A phenylalanine in the amino-terminal loop is the most distinctive residue of this site on the target, a DUF7053 domain-containing protein from Sordariomycetes. The binder is an antibody Fv, numbered sequentially along its heavy and light chains. All structures and binding effects described here are computed, and none is measured.

Target sequence: MGFLETSFPLSHKHAIPAGVDKATAIAKLHDHIYIIDCGPYVTSRTPQPSPAWDSYDKPKGVTFASEKVDVHEVRNKYENPIMGSDIKSTYYFIDTTEGVFIRVHSPMGTVIESIFTVKEKSDGSLELCHELQGRCNKALAGICKKDADKNYEMLVGIIAQKMVA

Starting design: VH: QVQLVESGGGLIQPGGSLRLSCAVSGFTFGIIGMTWVRQAPGKGLEWVSVIISSKIANYADSVVGRFTISRDNSKNTLYLQMNSLRAEDTAVYYCASYVYDEVTGESGLYWGQGTLVTVSS VL: DIQMTQSPSTLSASVGDRVTITCRASQSIDDDLAWYQQKPGKAPKLLIYDADNLESGVPSRFSGSGSGTEFTLTISSLQPDDFATYYCQQAEDLLSATFGQGTKVDIK

A model of the two together, with the target as the first chain:
């Protein structure tokens, strides 16, 4: 953590509809285009060159399903009090055995790291779990956390609900 | 490499006005916060003003109402409009910025070389 | 505003001495404190942030400690390059990020 940087955790979860098995749910999370297109404000996505696996700063505490980093430039249009209304971000995807890791670089030095996991509950139903670590400038932390909490709660729900389609 | 270059300093009479500029280069985008810090001859550092966005700015009590900070993101330039200048405003004015370069992955706090403002009859 | 008070205002030291500079905040700033070194005619240089994190490229003889209202910068063995003025700055309230008045370290 560098000078004037801060971090904030968030978590979200949503039931996965009946009829979607765990392997299907994980396969959907490995479909990076599916995840991007679940974004309610996305207006464009463009594939980007991938960094070499060995040199990329990989997340800890997950088991990788592949040694690949898939990269997309994604534009979102919505009113953001700091970043404006046309927000260009770069999404880095790494598949995990239980789901997917996504790192998003956004304007103003904001980085959102997400781990999506498919979990089986004791009653046999499935749940999409989302753990988020945001990093941003300390002066922006309250605004960034509030914005991320709202947007990612919505996104987790959309990703889970669309798995039946 | 990231560089900050201040300009616009000089000699001015009390009651006059100056506009300082701080041009930031050596990156693509990602200026998070920008600040002015001044240092009177032989004295310590004094925080003057900060801007995070066009709507989020603040000033030291010694300059509020007289100085206006602004930024032009299309030019990557920070400004300090100084009005109703007084002898006690005489100082070297530094700009400092926390910059995130999305191309190189570098970030950090960078300082300019300073520009001298002298307020004297 | 949060007031930052440094002590001493000046000190004289020899190469090899252990130097300690203190900074007190008028209210708790947790660990949101930065230390800077400044030489005449130059911009300040960040040494330490968040009270005890050494900035990249800064020699390991520099260290910081403290939390809340009391903070210390230590130079374990003073070198010729270390004769300078040192400032603390609070980073808790970034909309009023005030400095201490400075500590000049002179050659004895």
């Amino acid at each position: 953590m560098g000078f004037l940087e801060t971090s904030f955790p968030l978590s979200h979860k949503h039931a996965i509809p009946a009829g979607v098995d765990k392997a299907t749910a994980i396969a959907k999370l490995h479909d990076h285009i599916y995840i991007i297109d679940c974004g309610p404000y996305v207006t464009s996505r463009t594939p980007q060159p991938s960094p070499a696996w060995d040199s990329y700063d990989k997340p800890k505490g997950v088991t990788f399903a592949s040694e690949k980093v898939d990269v997309h430039e994604v534009r979102n249009k919505y009113e953001n009090p700091i970043m404006g209304s046309d927000i260009k971000s770069t999404y880095y995807f790494i598949d995990t055995t239980e789901g997917v890791f996504i790192r998003v670089h956004s304007p103003m030095g904001t980085v959102i790291e997400s781990i999506f996991t498919v979990k089986e509950k004791s009653d046999g139903s499935l749940e999409l779990c989302h753990e988020l670590q945001g990093r941003c400038n300390k002066a922006l932390a309250g605004i960034c956390k509030k914005d991320a909490d709202k947007n990612y709660e919505m996104l987790v729900g959309i990703i889970a609900q669309k798995m039946v389609a | 490499q990231v560089q900050l270059v201040e300009s616009g300093g000089g000699l001015i009479q009390p009651g006059g006005s100056l506009r300082l500029s701080c041009a930031v280069s050596g990156f693509t985008f990602g200026i998070i916060g920008m600040t002015w810090v001044r240092q009177a001859p032989g004295k310590g550092l004094e925080w003057v003003s900060v801007i995070i966005s066009s709507k989020i700015a603040n000033y030291a009590d010694s300059v509020v109402g007289r100085f206006t900070i602004s930024r032009d993101n299309s030019k990557n330039t920070l400004y300090l409009q100084m009005n109703s200048l007084r002898a006690e405003d005489t100082a070297v004015y530094y700009c400092a910025s926390y910059v995130y370069d999305e191309v190189t992955g570098e970030s950090g706090l960078y300082w300019g070389q300073g520009t001298l403002v002298t307020v004297s009859s | 505003d949060i007031q930052m008070t440094q002590s001493p205002s000046t000190l004289s030291a020899s190469v090899g001495d252990r130097v300690t500079i203190t900074c007190r905040a008028s209210q708790s700033i947790d660990d949101d404190l930065a230390w800077y070194q400044q030489k005449p005619g130059k911009a300040p240089k960040l040494l330490i942030y968040d009270a005890d994190n050494l900035e990249s490229g800064v020699p390991s003889r520099f260290s910081g400690s403290g939390s809340g209202t009391e903070f210390t910068l230590t130079i374990s063995s003073l070198q010729p390059d270390d004769f300078a003025t040192y400032y603390c700055q609070q980073a808790e309230d970034l909309l009023s990020a005030t400095f201490g008045q400075g500590t000049k370290v002179d050659i004895k």

At the start, target Phe3 lies among heavy Tyr98 and Leu109 and light Ala34, Leu46 and Tyr49. Target Lys138, on a helix, forms salt bridges with light Asp32 and Asp50, while heavy Ile32 and Ile52 rest against target Asn137 and Leu140, respectively. Each step modifies the running best and is compared with it.

The first step changes heavy tyrosine 100 to phenylalanine and light tyrosine 49 to histidine, and is predicted to reduce binding. Heavy Tyr100, in CDR-H3, rests on target Gly109. Light Tyr49, a framework residue, covers target Gly2 and Phe3 and hydrogen-bonds to the Met1 backbone. The variant has no reliable placement, so the lost hydroxyl at one position cannot be separated from the smaller ring at the other.

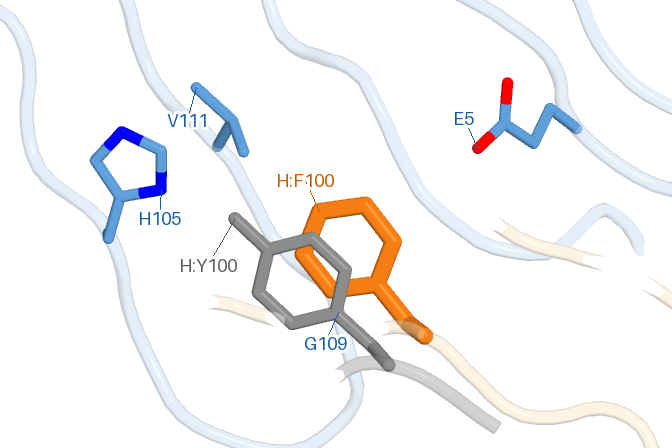
Heavy tyrosine 100 to phenylalanine, with the old side chain gray, the new one orange, and target Glu5, His105, Gly109 and Val111 blue. Each close-up shows one of several predicted models, with close polar atoms joined by dashes; a bond that most other predictions lack is treated as absent in the text.

Heavy glycine 33 to glutamine, in CDR-H1, can be regarded as about neutral for predicted binding. Glycine makes no consistent contact, and glutamine only grazes target Leu4 and Asn137, while heavy Tyr98 stops packing against target Glu5. The amide appears to be accommodated without gaining a useful partner, and the starting design is retained.

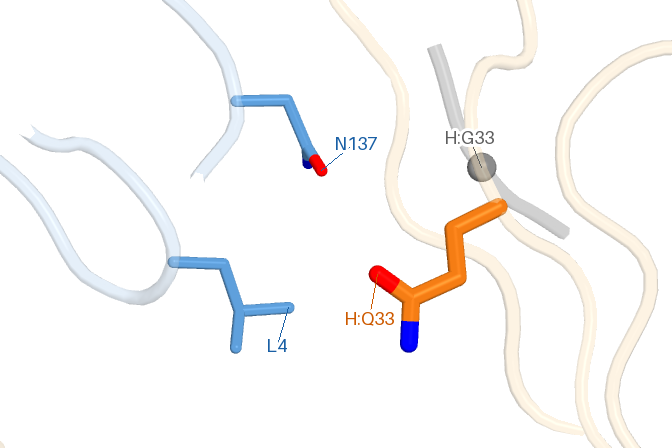
Heavy glycine 33 to glutamine, with target Leu4 and Asn137.

With heavy tyrosine 98 to arginine and light tyrosine 49 to leucine, the variant is a worse predicted binder than the running best. Both tyrosines flank target Phe3, and heavy Tyr98, in CDR-H3, also hydrogen-bonds to target Glu5. No dependable bound structure emerges. Removing aromatic surface around Phe3 is a plausible cause, although the cost of each substitution is unresolved.

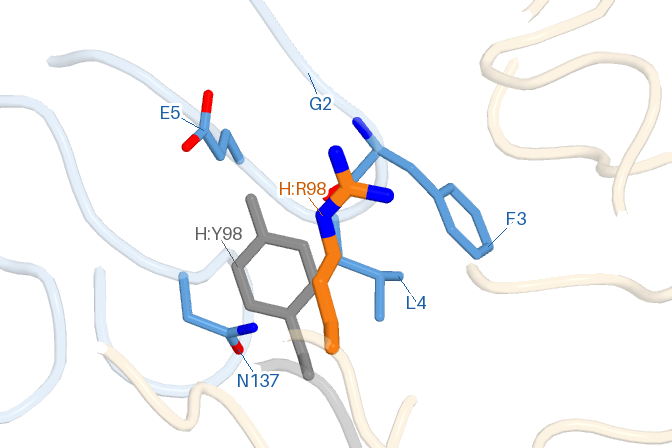
Heavy tyrosine 98 to arginine, laid onto the earlier design's pose, with target Gly2, Phe3, Leu4, Glu5 and Asn137.

Modelling heavy glycine 105 to tryptophan suggests better binding. This CDR-H3 glycine has no lasting contact, whereas tryptophan hydrogen-bonds to target Tyr92 and lies against target His105, both on strands. Heavy Tyr100 also reaches target Met108, and heavy Tyr98 loses its packing on target Glu5. The indole, a broad ring with a hydrogen-bond donor, seems well matched to this polar aromatic patch. The variant becomes the running best.

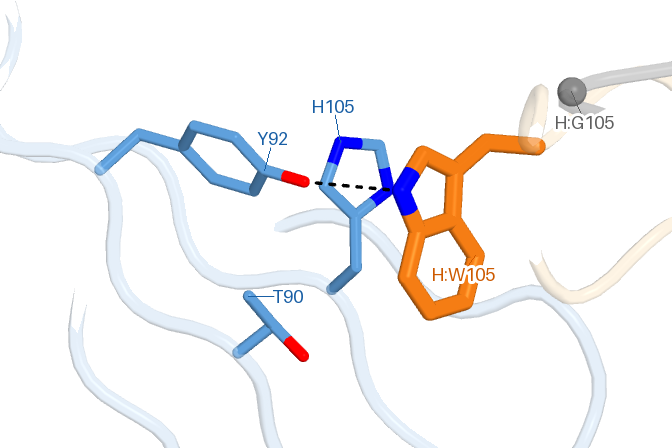
Heavy glycine 105 to tryptophan, with target Thr90, Tyr92 and His105.

The next step takes heavy isoleucine 32 to valine, and predicted affinity worsens sharply. In the running best, this CDR-H1 isoleucine bridges target Met108, Gly109 and Asn137. Valine is only one carbon smaller, yet the variant cannot be positioned with confidence. The extra reach of isoleucine may be needed to span these residues, and it stays.

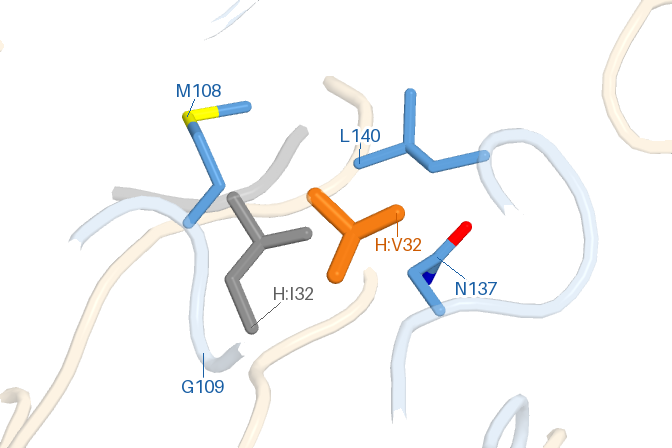
Heavy isoleucine 32 to valine, laid onto the earlier design's pose, with target Met108, Gly109, Asn137 and Leu140.

For heavy serine 107 to phenylalanine, in CDR-H3, the prediction is greatly reduced binding. Serine has no regular partner, and the new ring meets target Glu5 and Gly109. However, heavy Ile32 leaves target Gly109, and heavy Trp105 exchanges its hydrogen bond to target Tyr92 for packing. A nonpolar ring beside a carboxylate may offer too little to offset these disturbances.

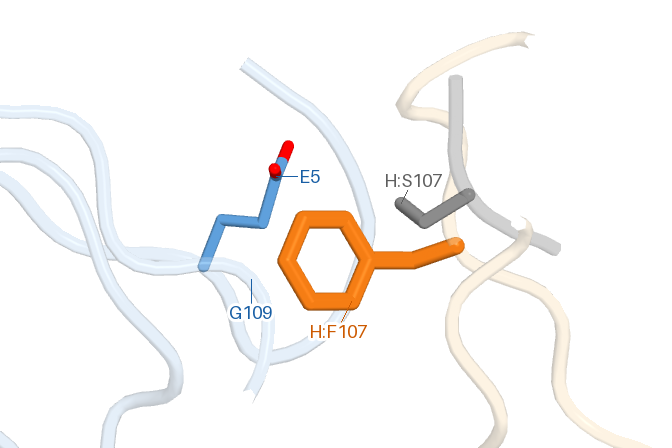
Heavy serine 107 to phenylalanine, with target Glu5 and Gly109.

Light alanine 91 to glutamine amounts to a large downgrade in predicted binding. The alanine, in CDR-L3, sits at the edge of contact with target Leu4 and Lys138, and the glutamine variant yields no trustworthy pose. A longer polar side chain may fit poorly here, but there are no new contacts with which to check that inference.

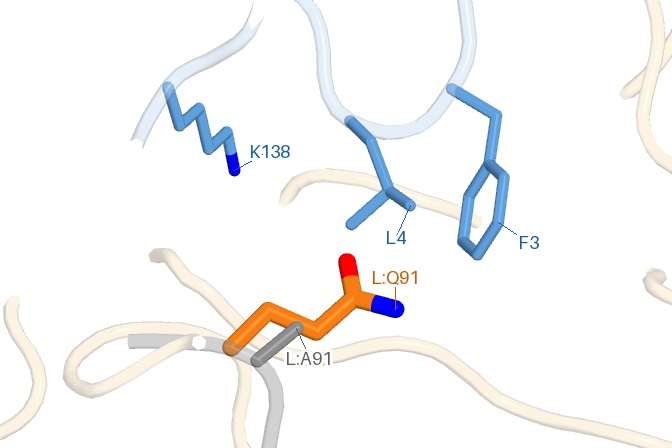
Light alanine 91 to glutamine, with target Phe3, Leu4 and Lys138.

Combining heavy glycine 33 to glutamine with heavy tyrosine 100 to phenylalanine gives a worse predicted binder than the running best. Glutamine again only brushes target Leu4 and Asn137, and phenylalanine keeps target Gly109 but loses Met108. Heavy Ile32 parts from target Gly109, and heavy Tyr98 loses both its packing and its backbone hydrogen bond with target Phe3. The earlier neutral result for glutamine casts suspicion on the missing tyrosine hydroxyl, but that substitution is not tested alone.

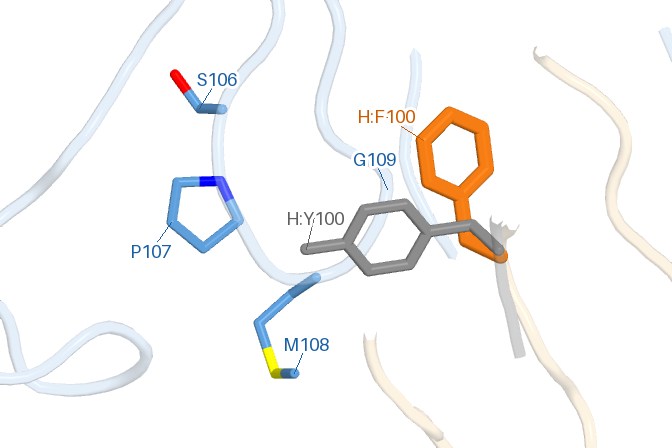
Heavy tyrosine 100 to phenylalanine, with target Ser106, Pro107, Met108 and Gly109.

Evaluation of light leucine 94 to valine, in CDR-L3, points to better predicted binding. Leucine touches target Leu4, Lys138 and Ala139, whereas valine keeps only the helix residues. Heavy Tyr98 also releases target Leu4, and heavy Leu109 releases target Phe3. These losses do not explain the gain, though a compact side chain may sit more easily against the helix. Valine is carried forward alongside heavy Trp105.

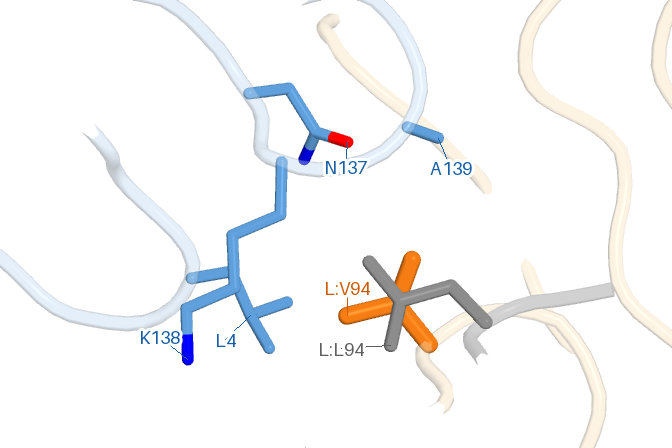
Light leucine 94 to valine, with target Leu4, Asn137, Lys138 and Ala139.

With heavy tyrosine 98 to arginine and light leucine 95 to tryptophan, computed affinity falls steeply. Heavy Tyr98 holds target Phe3 by packing and a backbone hydrogen bond, and light Leu95, in CDR-L3, rests on target Ala139. The variant's placement is uncertain. Arginine may replace the ring poorly, tryptophan may crowd the helix, or both.

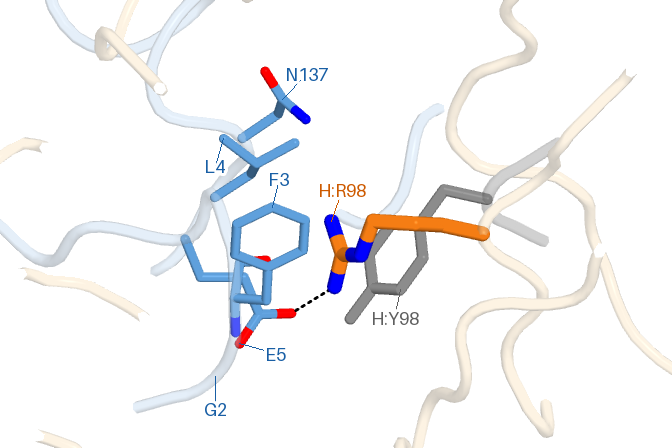
Heavy tyrosine 98 to arginine, with target Gly2, Phe3, Leu4, Glu5 and Asn137.

Heavy tryptophan 105 to leucine is predicted to reduce binding greatly. Tryptophan now covers target Thr90, Tyr92 and His105 and hydrogen-bonds to Tyr92, whereas leucine retains only His105. Heavy Ile32 and Tyr100 also lose target Gly109 and Met108, respectively, and added packing by heavy Ile52, Tyr98 and Leu109 does not compensate. Together with the glycine comparison, this suggests that the patch rewards the indole's breadth and donor more than hydrophobicity alone.

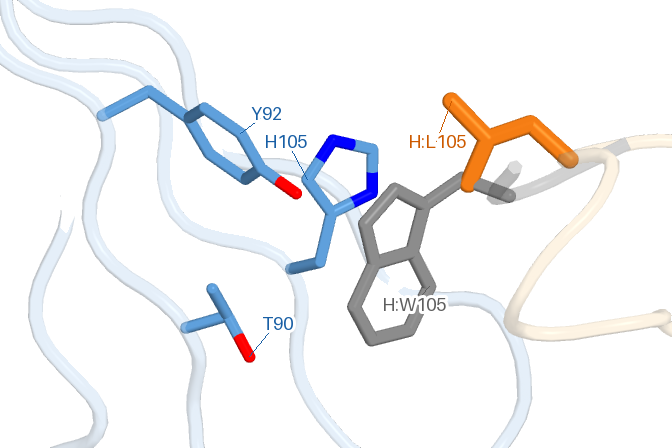
Heavy tryptophan 105 to leucine, with target Thr90, Tyr92 and His105.

Heavy serine 107 to phenylalanine, now with light Val94 present, is a downgrade for predicted binding. The ring again meets target Glu5 and Gly109, where serine has no stable contact. Heavy Tyr98 regains target Leu4, heavy Leu109 regains target Phe3, and nothing is lost. The earlier disturbances therefore cannot be the whole explanation, and a poor match between ring and carboxylate remains a possibility.

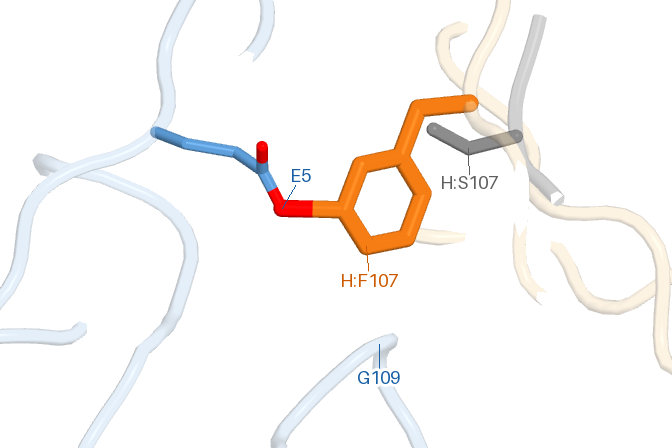
Heavy serine 107 to phenylalanine, with target Glu5 and Gly109.

The variant taking light tyrosine 49 to arginine is expected to bind far worse than the running best. Tyrosine here covers target Gly2 and Phe3. Arginine keeps Phe3 and hydrogen-bonds to the Met1 backbone, but gives up Gly2. Light Ala91 and Val94 gain packing on target Phe3 and Leu4, respectively. The tyrosine's flat ring probably matters more than a hydrogen bond, a reading consistent with the histidine and leucine variants.

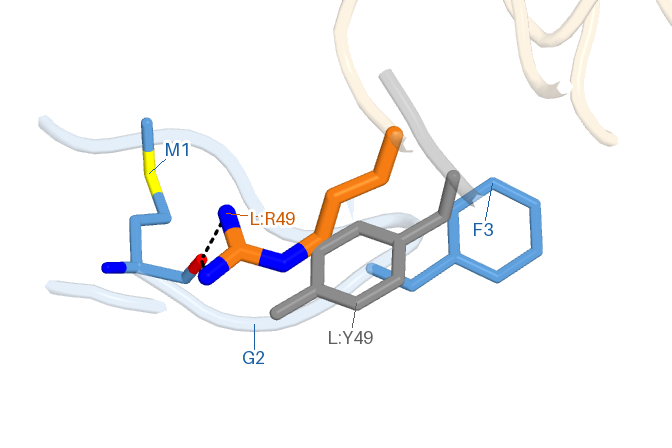
Light tyrosine 49 to arginine, with target Met1, Gly2 and Phe3.

Modelling heavy threonine 28 to serine with heavy glycine 33 to glutamine indicates better binding. Position 28, in CDR-H1, makes no sustained contact in either form. Glutamine now packs against target Leu4 and hydrogen-bonds to Asn137, where glycine offers nothing. Heavy Tyr98 regains target Leu4, while heavy Ile32 loses target Met108. The engaged amide may contribute, but glutamine alone was neutral in an earlier background, so neither substitution can take the credit. Both are carried forward.

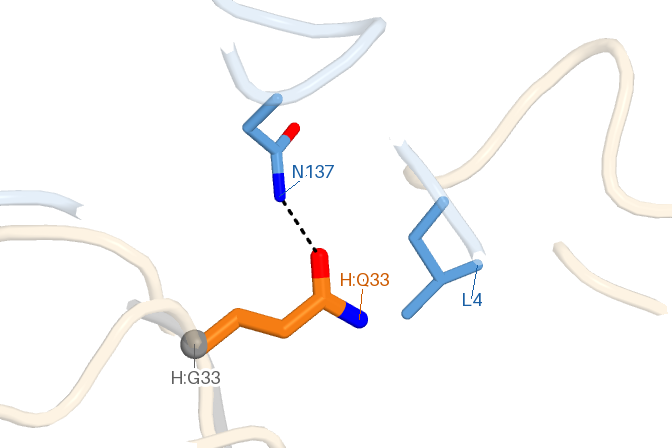
Heavy glycine 33 to glutamine, with target Leu4 and Asn137.

With heavy serine 107 to phenylalanine and light alanine 91 to glutamine, predicted affinity worsens. Both original residues make only glancing contact. Phenylalanine settles on target Glu5 and Gly109, glutamine on target Phe3 and Leu4, and heavy Ile32 recovers target Met108. However, heavy Trp105 stops packing on target Thr90 and Tyr92, and light Ala34 leaves target Phe3. The added bulk appears to displace useful contacts, and each substitution was also unfavorable alone.

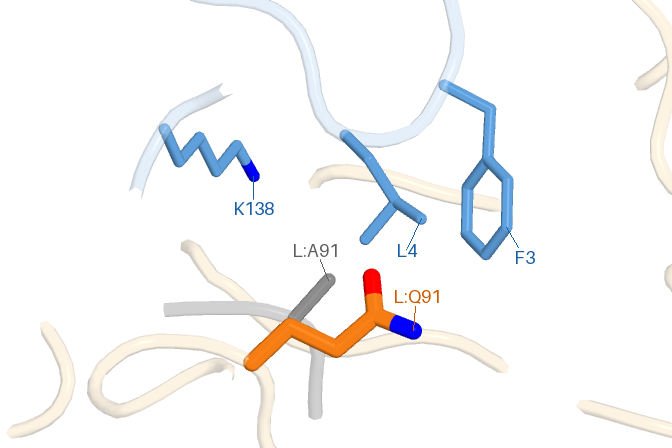
Light alanine 91 to glutamine, with target Phe3, Leu4 and Lys138.

The best design overall carries heavy threonine 28 to serine, glycine 33 to glutamine and glycine 105 to tryptophan, with light leucine 94 to valine. It is predicted to bind far better than the start, and its modelled interface is moderately confident.

Final design: VH: QVQLVESGGGLIQPGGSLRLSCAVSGFSFGIIQMTWVRQAPGKGLEWVSVIISSKIANYADSVVGRFTISRDNSKNTLYLQMNSLRAEDTAVYYCASYVYDEVTWESGLYWGQGTLVTVSS VL: DIQMTQSPSTLSASVGDRVTITCRASQSIDDDLAWYQQKPGKAPKLLIYDADNLESGVPSRFSGSGSGTEFTLTISSLQPDDFATYYCQQAEDVLSATFGQGTKVDIK

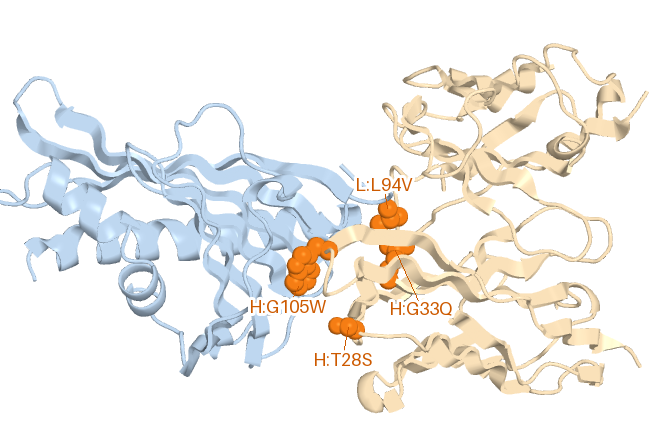
The whole final complex, with the target pale blue, the binder pale orange, and side chains that differ from the start as orange spheres.

For this target, the predictions favor an aromatic enclosure around Phe3, formed by heavy Tyr98 and light Tyr49 with support from light Ala34 and Leu46. They favor tryptophan at heavy 105 over target Thr90, Tyr92 and His105, isoleucine at heavy 32 against target Gly109 and Asn137, and compact valine at light 94 beside the helix. Light Asp32 and Asp50 pair with target Lys138, and heavy Ile52 rests on target Leu140, although none of the three is varied. Heavy Gln33 supplies an amide for target Asn137, with a predicted benefit only alongside heavy Ser28. Heavy Tyr98 and Tyr100 and light Leu95 seem worth keeping, but that evidence comes only from paired substitutions. The predictions weigh against smaller side chains at heavy 32 and 105, arginine at light 49, phenylalanine at heavy 107 and glutamine at light 91, even where the substitution adds new contacts.